# Mutating a minibinder against a Micromonosporaceae SCP1.201-like deaminase

Target, the SCP1.201-like deaminase: MAAGGGVSRPPATRDGAANPTRVPNPPEWLPGWLTEAARDLPRRQAKDPTSGVALINGERIPMRSGRDPAAAADLKAAYKLIATTTDHLEAKLAARMRRDQVMHAEVLTNNPPCDYEPYGCEKILSRLLPAGAQLSVYVRDDDDQVRLWRTYIGNGKAIA

Starting binder, 64 residues: NNFSPATRQRMLNAIGRDIKLLQKYAGNPDREIVRAMGRAYDSLFALLDVLGPTDEEVERVVRQ

Computed backbone of the complex, before any changes:
């Protein structure tokens, strides 16, 4: 009975049991490590690099955007034509997953993967990930709300 | 593939120029244009997957 009327509820849900497709603040659906990690991330000002922290095998690893040519060393040569593969935080994390044979990771960032760039991480991240690997990207916004941005499943197509 | 080495390098140079041009306009605020440019990237990378350039060939493209 109490599920009626909220601004953030999906249409046509109901009950006896609710079946929501989305929740506005779903802290119970987020991995527990994200609350503390979100407090420690810097606030991003214009032109600041993206900062984040990855969780791999229980270890938190600081991550930052910025050029690292080694991140493309094991990619097919053609993928070295685009800066995304060496500059974006998520692409550098994918490179670490390839290097260390990591099949599952989570990352929290203070800036979403760019979908305004014609060939940014939204387009290529699955190709950079090992085939079958999973990377879940979470974003903290300016209101300190954390949400799942997207889970990427690797297809390995960029790997040499 | 059946291209001569010179023809192959000319194709790679042209693809590289197209990628650089698309990157130059990456900040366009029109989402339809950005999506169309993304499709252009997809097509160029499909061609690159078939051509299979070497590191040396890519370095020559980058230097131009």
């Amino acid at each position: 009975m109490a599920a009626g009327g909220g601004v953030s509820r999906p249409p046509a849900t109901r009950d006896g049991a609710a079946n929501p497709t989305r929740v506005p603040n779903p802290p119970e659906w987020l991995p527990g490590w994200l609350t503390e990690a979100a407090r420690d991330l810097p606030r991003r000002q214009a032109k600041d690099p993206t900062s984040g922290v990855a969780l791999i095998n229980g270890e938190r690893i600081p991550m930052r955007s910025g050029r690292d040519p080694a991140a493309a060393a094991d990619l097919k040569a053609a993928y070295k034509l685009i800066a995304t593969t060496t500059d974006h935080l998520e692409a550098k994390l994918a490179a670490r997953m390839r290097r260390d044979q990591v099949m599952h990771a989570e990352v929290l960032t203070n800036n979403p993967p760019c979908d305004y760039e014609p060939y940014g991480c939204e387009k290529i991240l699955s190709r950079l990930l090992p085939a079958g690997a999973q990377l879940s990207v979470y974003v903290r916004d300016d209101d300190d709300q954390v949400r799942l941005w997207r889970t990427y499943i690797g297809n390995g197509k960029a790997i040499a | 593939n059946n291209f001569s080495p010179a023809t192959r390098q000319r194709m790679l140079n042209a693809i590289g120029r197209d990628i650089k041009l698309l990157q130059k306009y990456a900040g366009n605020p029109d989402r339809e244009i950005v999506r169309a440019m993304g499709r252009a990237y997809d097509s160029l990378f499909a061609l690159l997957d078939v051509l299979g350039p070497t590191d040396e060939e890519v370095e020559r493209v980058v230097r131009q």

All structures and binding effects here are model predictions, so experiments could show something different.

## Asp42→Asn and Asp49→Ser

Under Asp42→Asn and Asp49→Ser, the interface is predicted to become much weaker. In the starting binder, our reference, Asp42 hydrogen-bonds to target Tyr119 and forms a salt bridge with Lys123, while Asp49 grazes target Tyr79 and Arg127. The mutant has no reliable pose. Removing negative charge opposite basic residues is a plausible cause, though the two mutations can't be separated.

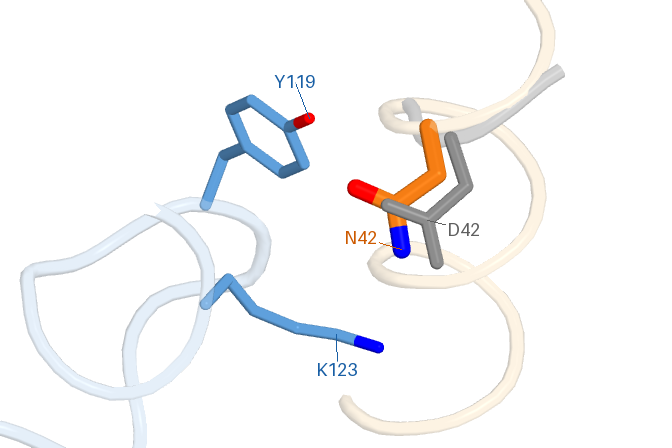
Asp42→Asn overlaid on the earlier pose near Tyr119 and Lys123, with the old side chain gray, the new one orange and target residues blue. Throughout, dashed lines are the polar contacts of just the one model drawn; only those that persist from model to model count as bonds in the text.

## Arg31→Ser and Leu48→Asn

Relative to the reference, Arg31→Ser with Leu48→Asn seems to strongly disfavor complex formation. Arg31 only brushes target Tyr116, whereas Leu48 packs against target Ala78. The mutant can't be placed with confidence, but I suspect position 48, since a polar amide is a poor substitute for leucine against a methyl group.

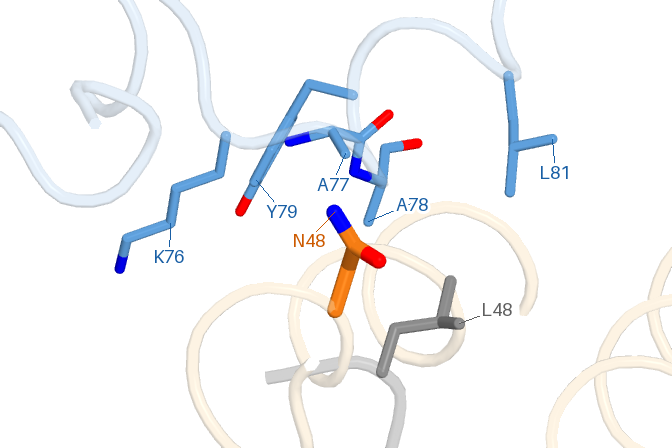
Leu48→Asn overlaid on the earlier pose, near target Ala77, Ala78, Tyr79 and Leu81.

## Val34→Met and Thr54→Phe

Predicted summary for Val34→Met with Thr54→Phe: a setback. Val34, in the binder's second helix, rests on target Tyr116, and loop residue Thr54 just reaches target Ala77. Both replacements are larger and might crowd their neighbors, but the mutant's pose is too uncertain to tell.

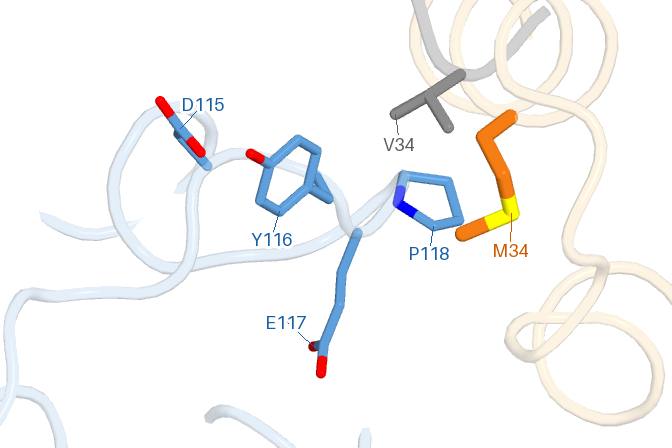
Val34→Met beside target Asp115, Tyr116, Glu117 and Pro118.

## Gln23→Tyr and Thr54→Tyr

Carrying Gln23→Tyr and Thr54→Tyr, the binder is expected to interact far more weakly than the reference. Gln23, in the first helix, lies at the edge of target Leu81, Ile82 and Ala83, and Thr54 grazes Ala77. No dependable pose emerges. Both mutants with a ring at 54 lose ground, which suggests a poor fit there, but each has a second mutation.

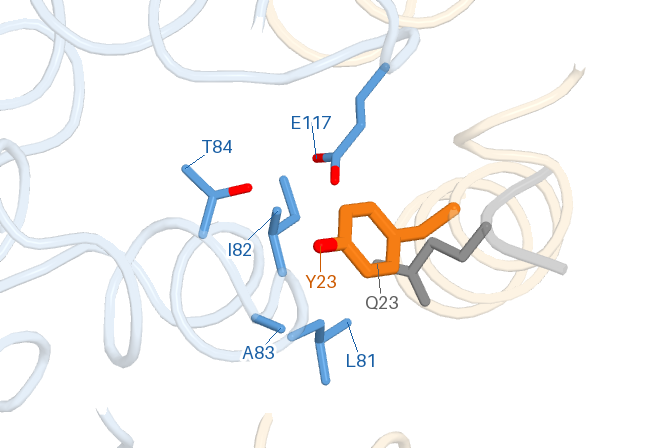
Gln23→Tyr near target Leu81, Ile82, Ala83 and Thr84.

## Tyr41→Arg

Tyr41→Arg gives a binder predicted to bind much more weakly than the reference. Tyr41, in the second helix, packs against target Pro118 and Tyr119, and with arginine the model finds no convincing pose. The likely explanation is that a flat ring suits this surface better than a flexible cation, especially with target Lys123 nearby.

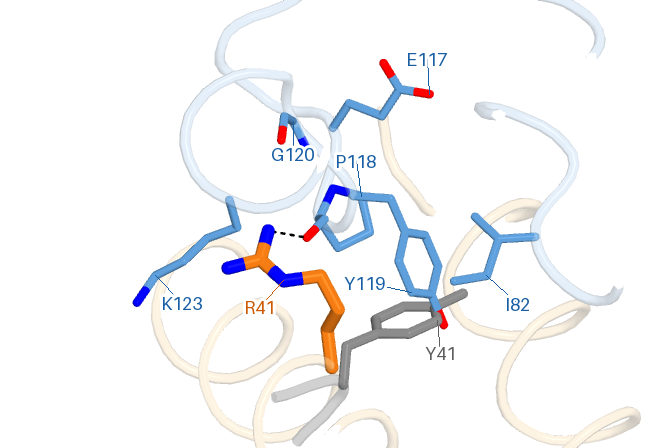
Tyr41→Arg among target Pro118, Tyr119, Gly120 and Lys123.

## Arg17→Asp

Under Arg17→Asp, the modelled interface is about as strong as before. Neither side chain at this first-helix position makes lasting contact with the target, which probably explains why reversing the charge is tolerated. Elsewhere, binder Gln23 gains a hydrogen bond to the target's Leu81 backbone and binder Pro53 leaves Ala78. The mutation isn't kept.

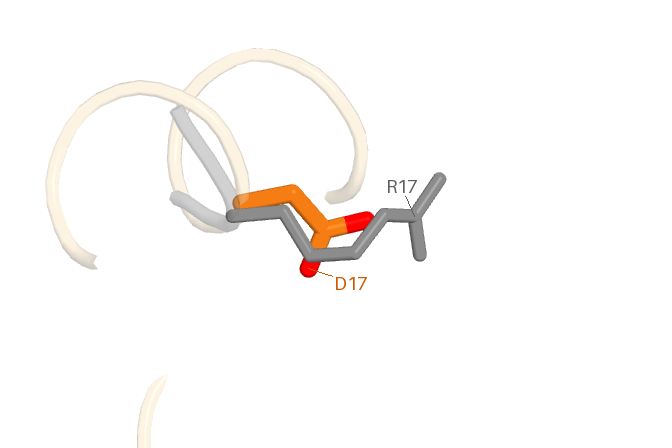
Arg17→Asp, with no target residue close enough to draw.

## Asp55→Glu and Val62→Phe

Relative to the reference, Asp55→Glu with Val62→Phe is predicted to disfavor complex formation. In the third helix, Asp55 forms a salt bridge with target Lys80, and Val62 lightly touches target Leu81. Glutamate preserves the charge, so extra length or bulk may be the trouble, but without a trustworthy pose that remains a guess.

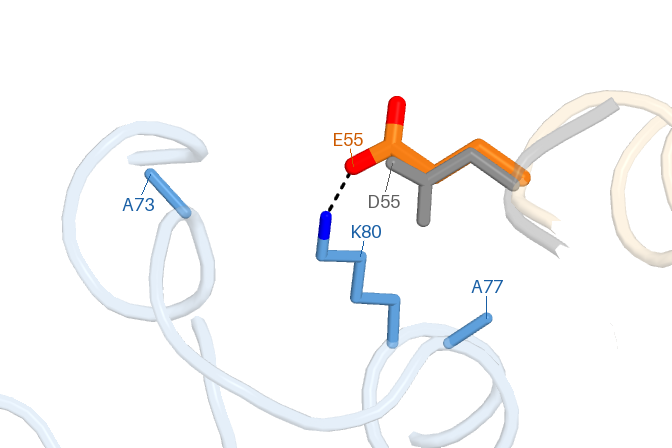
Asp55→Glu near target Ala73, Ala77 and Lys80.

## Asn1→Pro and Arg31→Ala

Computed summary for Asn1→Pro with Arg31→Ala: a neutral change. Position 1 has no stable target contact either way, and alanine gives up only Arg31's glancing touch on target Tyr116. Arg31 thus looks dispensable here, strengthening the suspicion about Leu48→Asn earlier. The starting binder remains the reference.

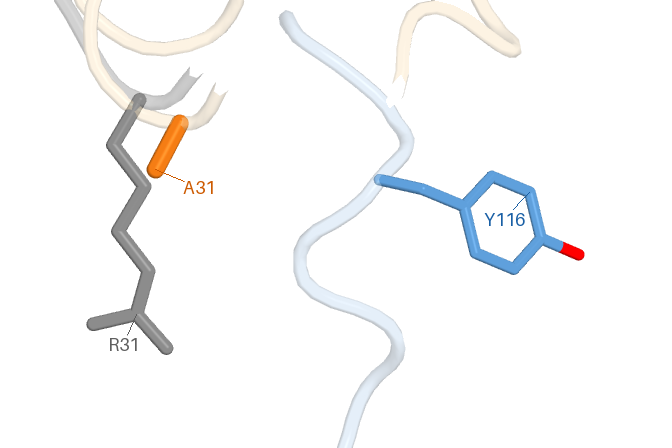
Arg31→Ala near target Tyr116.

## Asp55→Phe

Carrying Asp55→Phe, the binder forms a stronger predicted interaction than the reference does. The salt bridge to target Lys80 gives way to packing against Lys80 and Leu81, presumably because a ring can cover lysine's hydrocarbon stem along with the leucine.

The effects also spread. Binder Arg31 and Asp42 gain salt bridges to target Asp115 and Arg127 respectively, while binder Ile19 leaves Leu81, and Leu48 and Pro53 leave Ala78. The benefit may therefore not be purely local. This mutant becomes the reference.

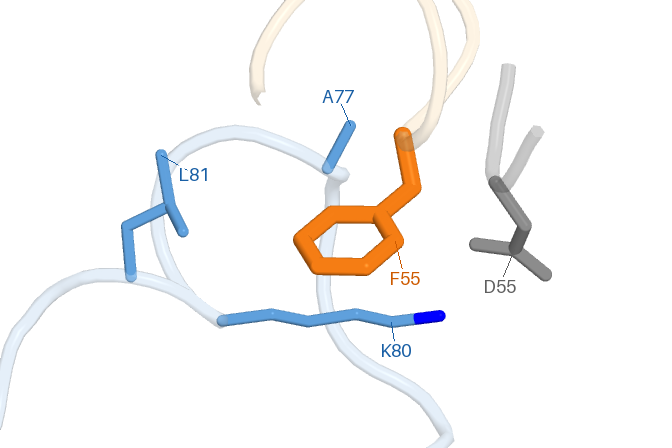
Asp55→Phe beside target Ala77, Lys80 and Leu81.

## Pro29→Met and Val58→Trp

With Pro29→Met and Val58→Trp, the binder is expected to bind far more weakly than the reference. Pro29 has no persistent target contact, while Val58 sits against target Leu81. The mutant's placement is uncertain. Tryptophan may be too big for the valine's space, or losing proline may loosen the binder's loop.

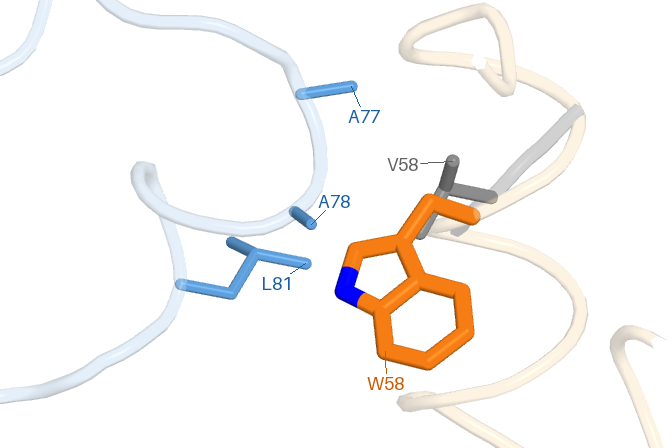
Val58→Trp near target Ala77, Ala78 and Leu81.

## Met37→Lys and Gly38→Ser

Under Met37→Lys and Gly38→Ser, the computed interface becomes stronger. Met37 packs on target Pro118, whereas Lys37 lies along Glu117 and pairs with its charge. Gly38 hardly reaches the target, whereas Ser38 packs against Tyr119. Both changes make chemical sense, and neither can claim the gain alone.

The pose shifts too. Binder Ile19 meets target Ala78, Gln23 hydrogen-bonds to the Leu81 backbone, and the Gly27 backbone bonds to Glu117, while binder Arg31 loses Asp115 and Tyr116. Both mutations enter the reference.

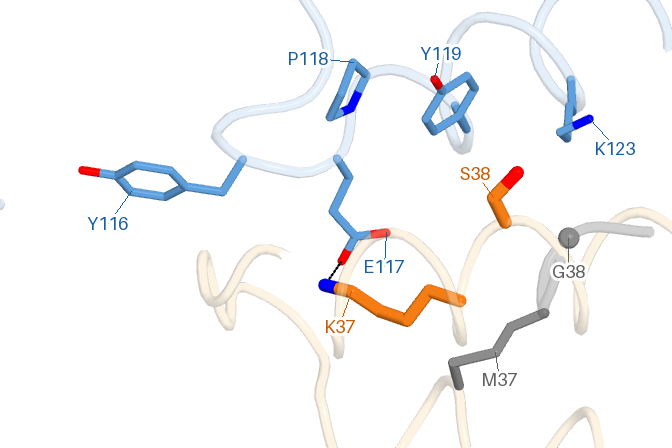
Met37→Lys and Gly38→Ser beside target Glu117, Pro118 and Tyr119.

## Asn28→His and Tyr41→Gln

Relative to the reference, Asn28→His with Tyr41→Gln looks strongly unfavorable for complex formation in the model. Tyr41 now covers target Gly120 and Lys123, and glutamine retains only Lys123. His28 loses Asn28's faint contact with target Tyr116, and binder Gly27 no longer bonds to Glu117. Taken with Tyr41→Arg, this suggests that the ring at 41 matters, though His28 may contribute.

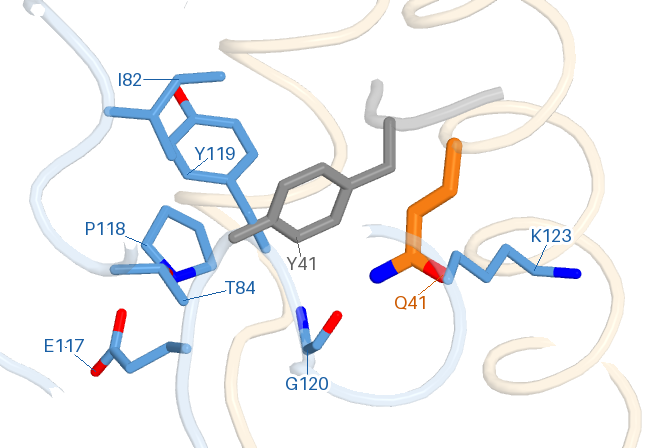
Tyr41→Gln near target Pro118, Tyr119, Gly120 and Lys123.

## Gln23→Asn

Predicted summary for Gln23→Asn: an improvement. Glutamine hydrogen-bonds to the target backbone at Leu81, and asparagine does so at both Leu81 and Ala83. The shorter side chain probably positions its amide better along this stretch, something the earlier tyrosine couldn't offer. Binder Tyr41 also gains packing on target Ile124, and Val58 on Leu81. Asn23 joins the reference.

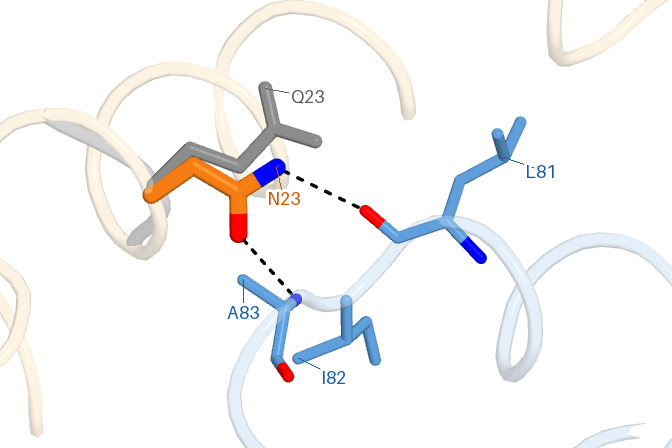
Gln23→Asn beside target Leu81, Ile82 and Ala83, with the old binder overlaid on the new pose.

## Leu48→Phe and Asp49→Asn

Carrying Leu48→Phe and Asp49→Asn, the binder has a much weaker modelled interaction than the reference. Phe48 keeps leucine's contacts with target Ala78 and Tyr79 and adds Ile82. However, Asp49 has by now formed salt bridges with target Arg127 and Lys157, and neutral Asn49 holds neither. The pose moves, and binder Gly27 and Pro29 lose target Glu117 and Tyr116 respectively. The missing charge is the likelier cause, although the bulkier ring could share the blame.

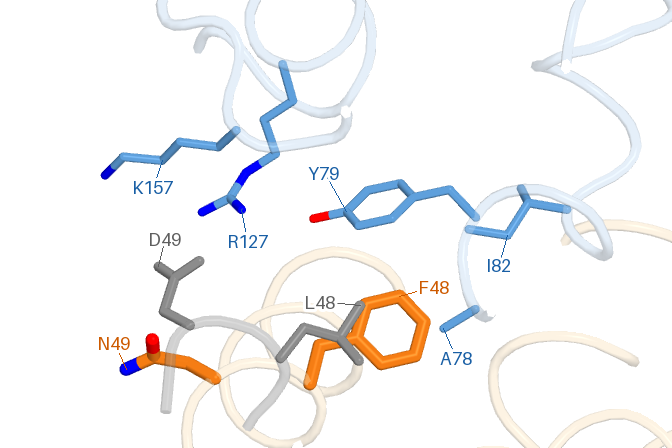
Leu48→Phe and Asp49→Asn near target Ala78, Tyr79, Ile82, Arg127 and Lys157.

## Phe55→Asp and Glu59→Ile

With Phe55→Asp and Glu59→Ile, the binder is predicted to bind more strongly than the reference. Phe55 packs on target Ala77, Lys80 and Leu81. The restored aspartate touches Ala77 and hydrogen-bonds to its backbone, instead of resuming its original salt bridge. Ile59 also packs on Ala77, where Glu59 merely skimmed Leu81.

Binder Leu22 and Val62 gain target Ile82 and Leu81 respectively, while Tyr41 loses Thr84 and Ile124. The best residue at 55 apparently depends on the pose and its neighbors, though the reversal isn't tested alone. Both mutations are kept.

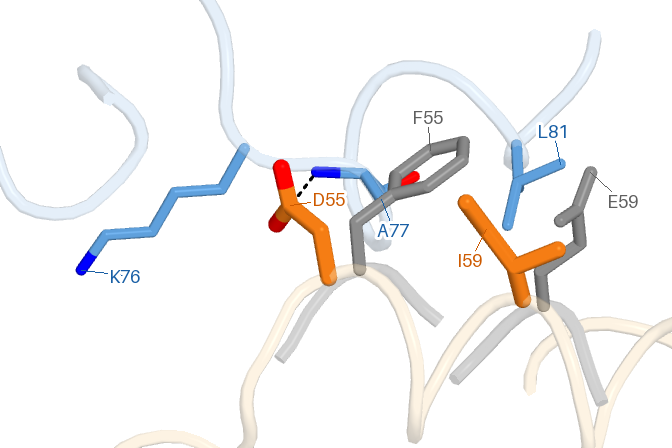
Phe55→Asp and Glu59→Ile near target Lys76, Ala77 and Leu81, with the old binder overlaid on the new pose.

## Phe45→Tyr

Under Phe45→Tyr, the predicted interface is essentially no stronger or weaker. Either ring packs against target Tyr79, Lys123, Ile124 and Arg127, so the hydroxyl appears to be tolerated without adding anything. The reference keeps Phe45.

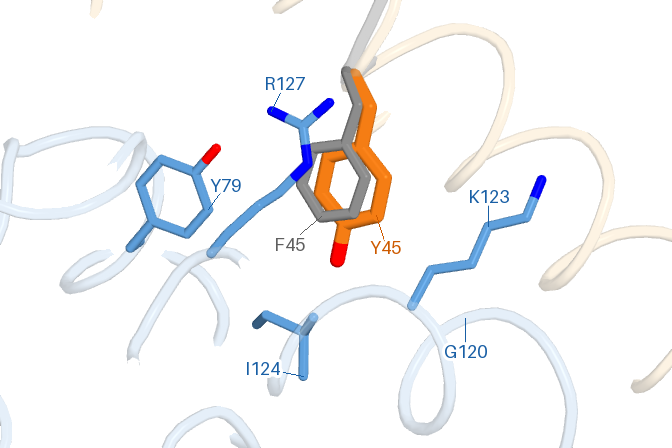
Phe45→Tyr among target Tyr79, Lys123, Ile124 and Arg127.

## The resulting binder and the target's preferences

The best design overall: NNFSPATRQRMLNAIGRDIKLLNKYAGNPDREIVRAKSRAYDSLFALLDVLGPTDEEVIRVVRQ

It carries Gln23→Asn, Met37→Lys, Gly38→Ser and Glu59→Ile, with position 55 back to aspartate. Its interface is modelled with confidence, and it is predicted to bind far better than the starting binder.

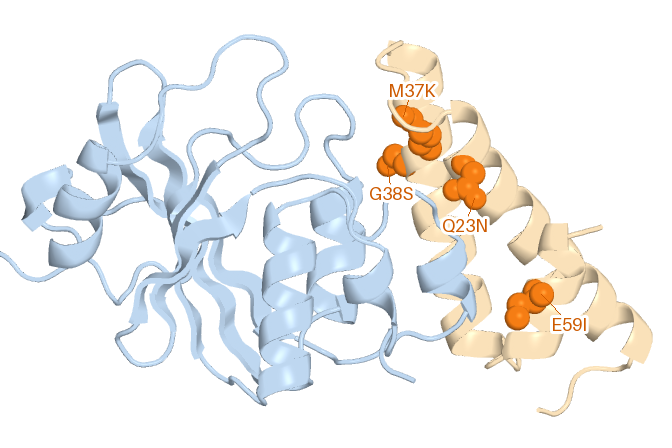
The final complex, with the target pale blue, the binder pale orange and side chains that differ from the start as orange spheres.

The predictions favor a second helix with aromatic rings at 41 and 45, covering target Gly120, Lys123, Ile124 and Tyr79. Around them go matching charges: Asp42 for target Lys123, Asp49 for Arg127 and Lys157, and Lys37 for Glu117. A small serine at 38 fits against target Tyr119.

Along target Ala77 to Ile82, the favored design presents aliphatic side chains at binder positions 19, 22, 44, 48, 58, 59 and 62. Short polar residues bond to the target backbone, Asn23 at Leu81 and Ala83, and Asp55 at Ala77.

The clearest thing to avoid is arginine in place of the ring at 41. With less certainty, since these mutations come in pairs, the predictions also disfavor neutralizing 42 or 49, making 48 polar, and putting large aromatics at 23, 54, 58 or 62.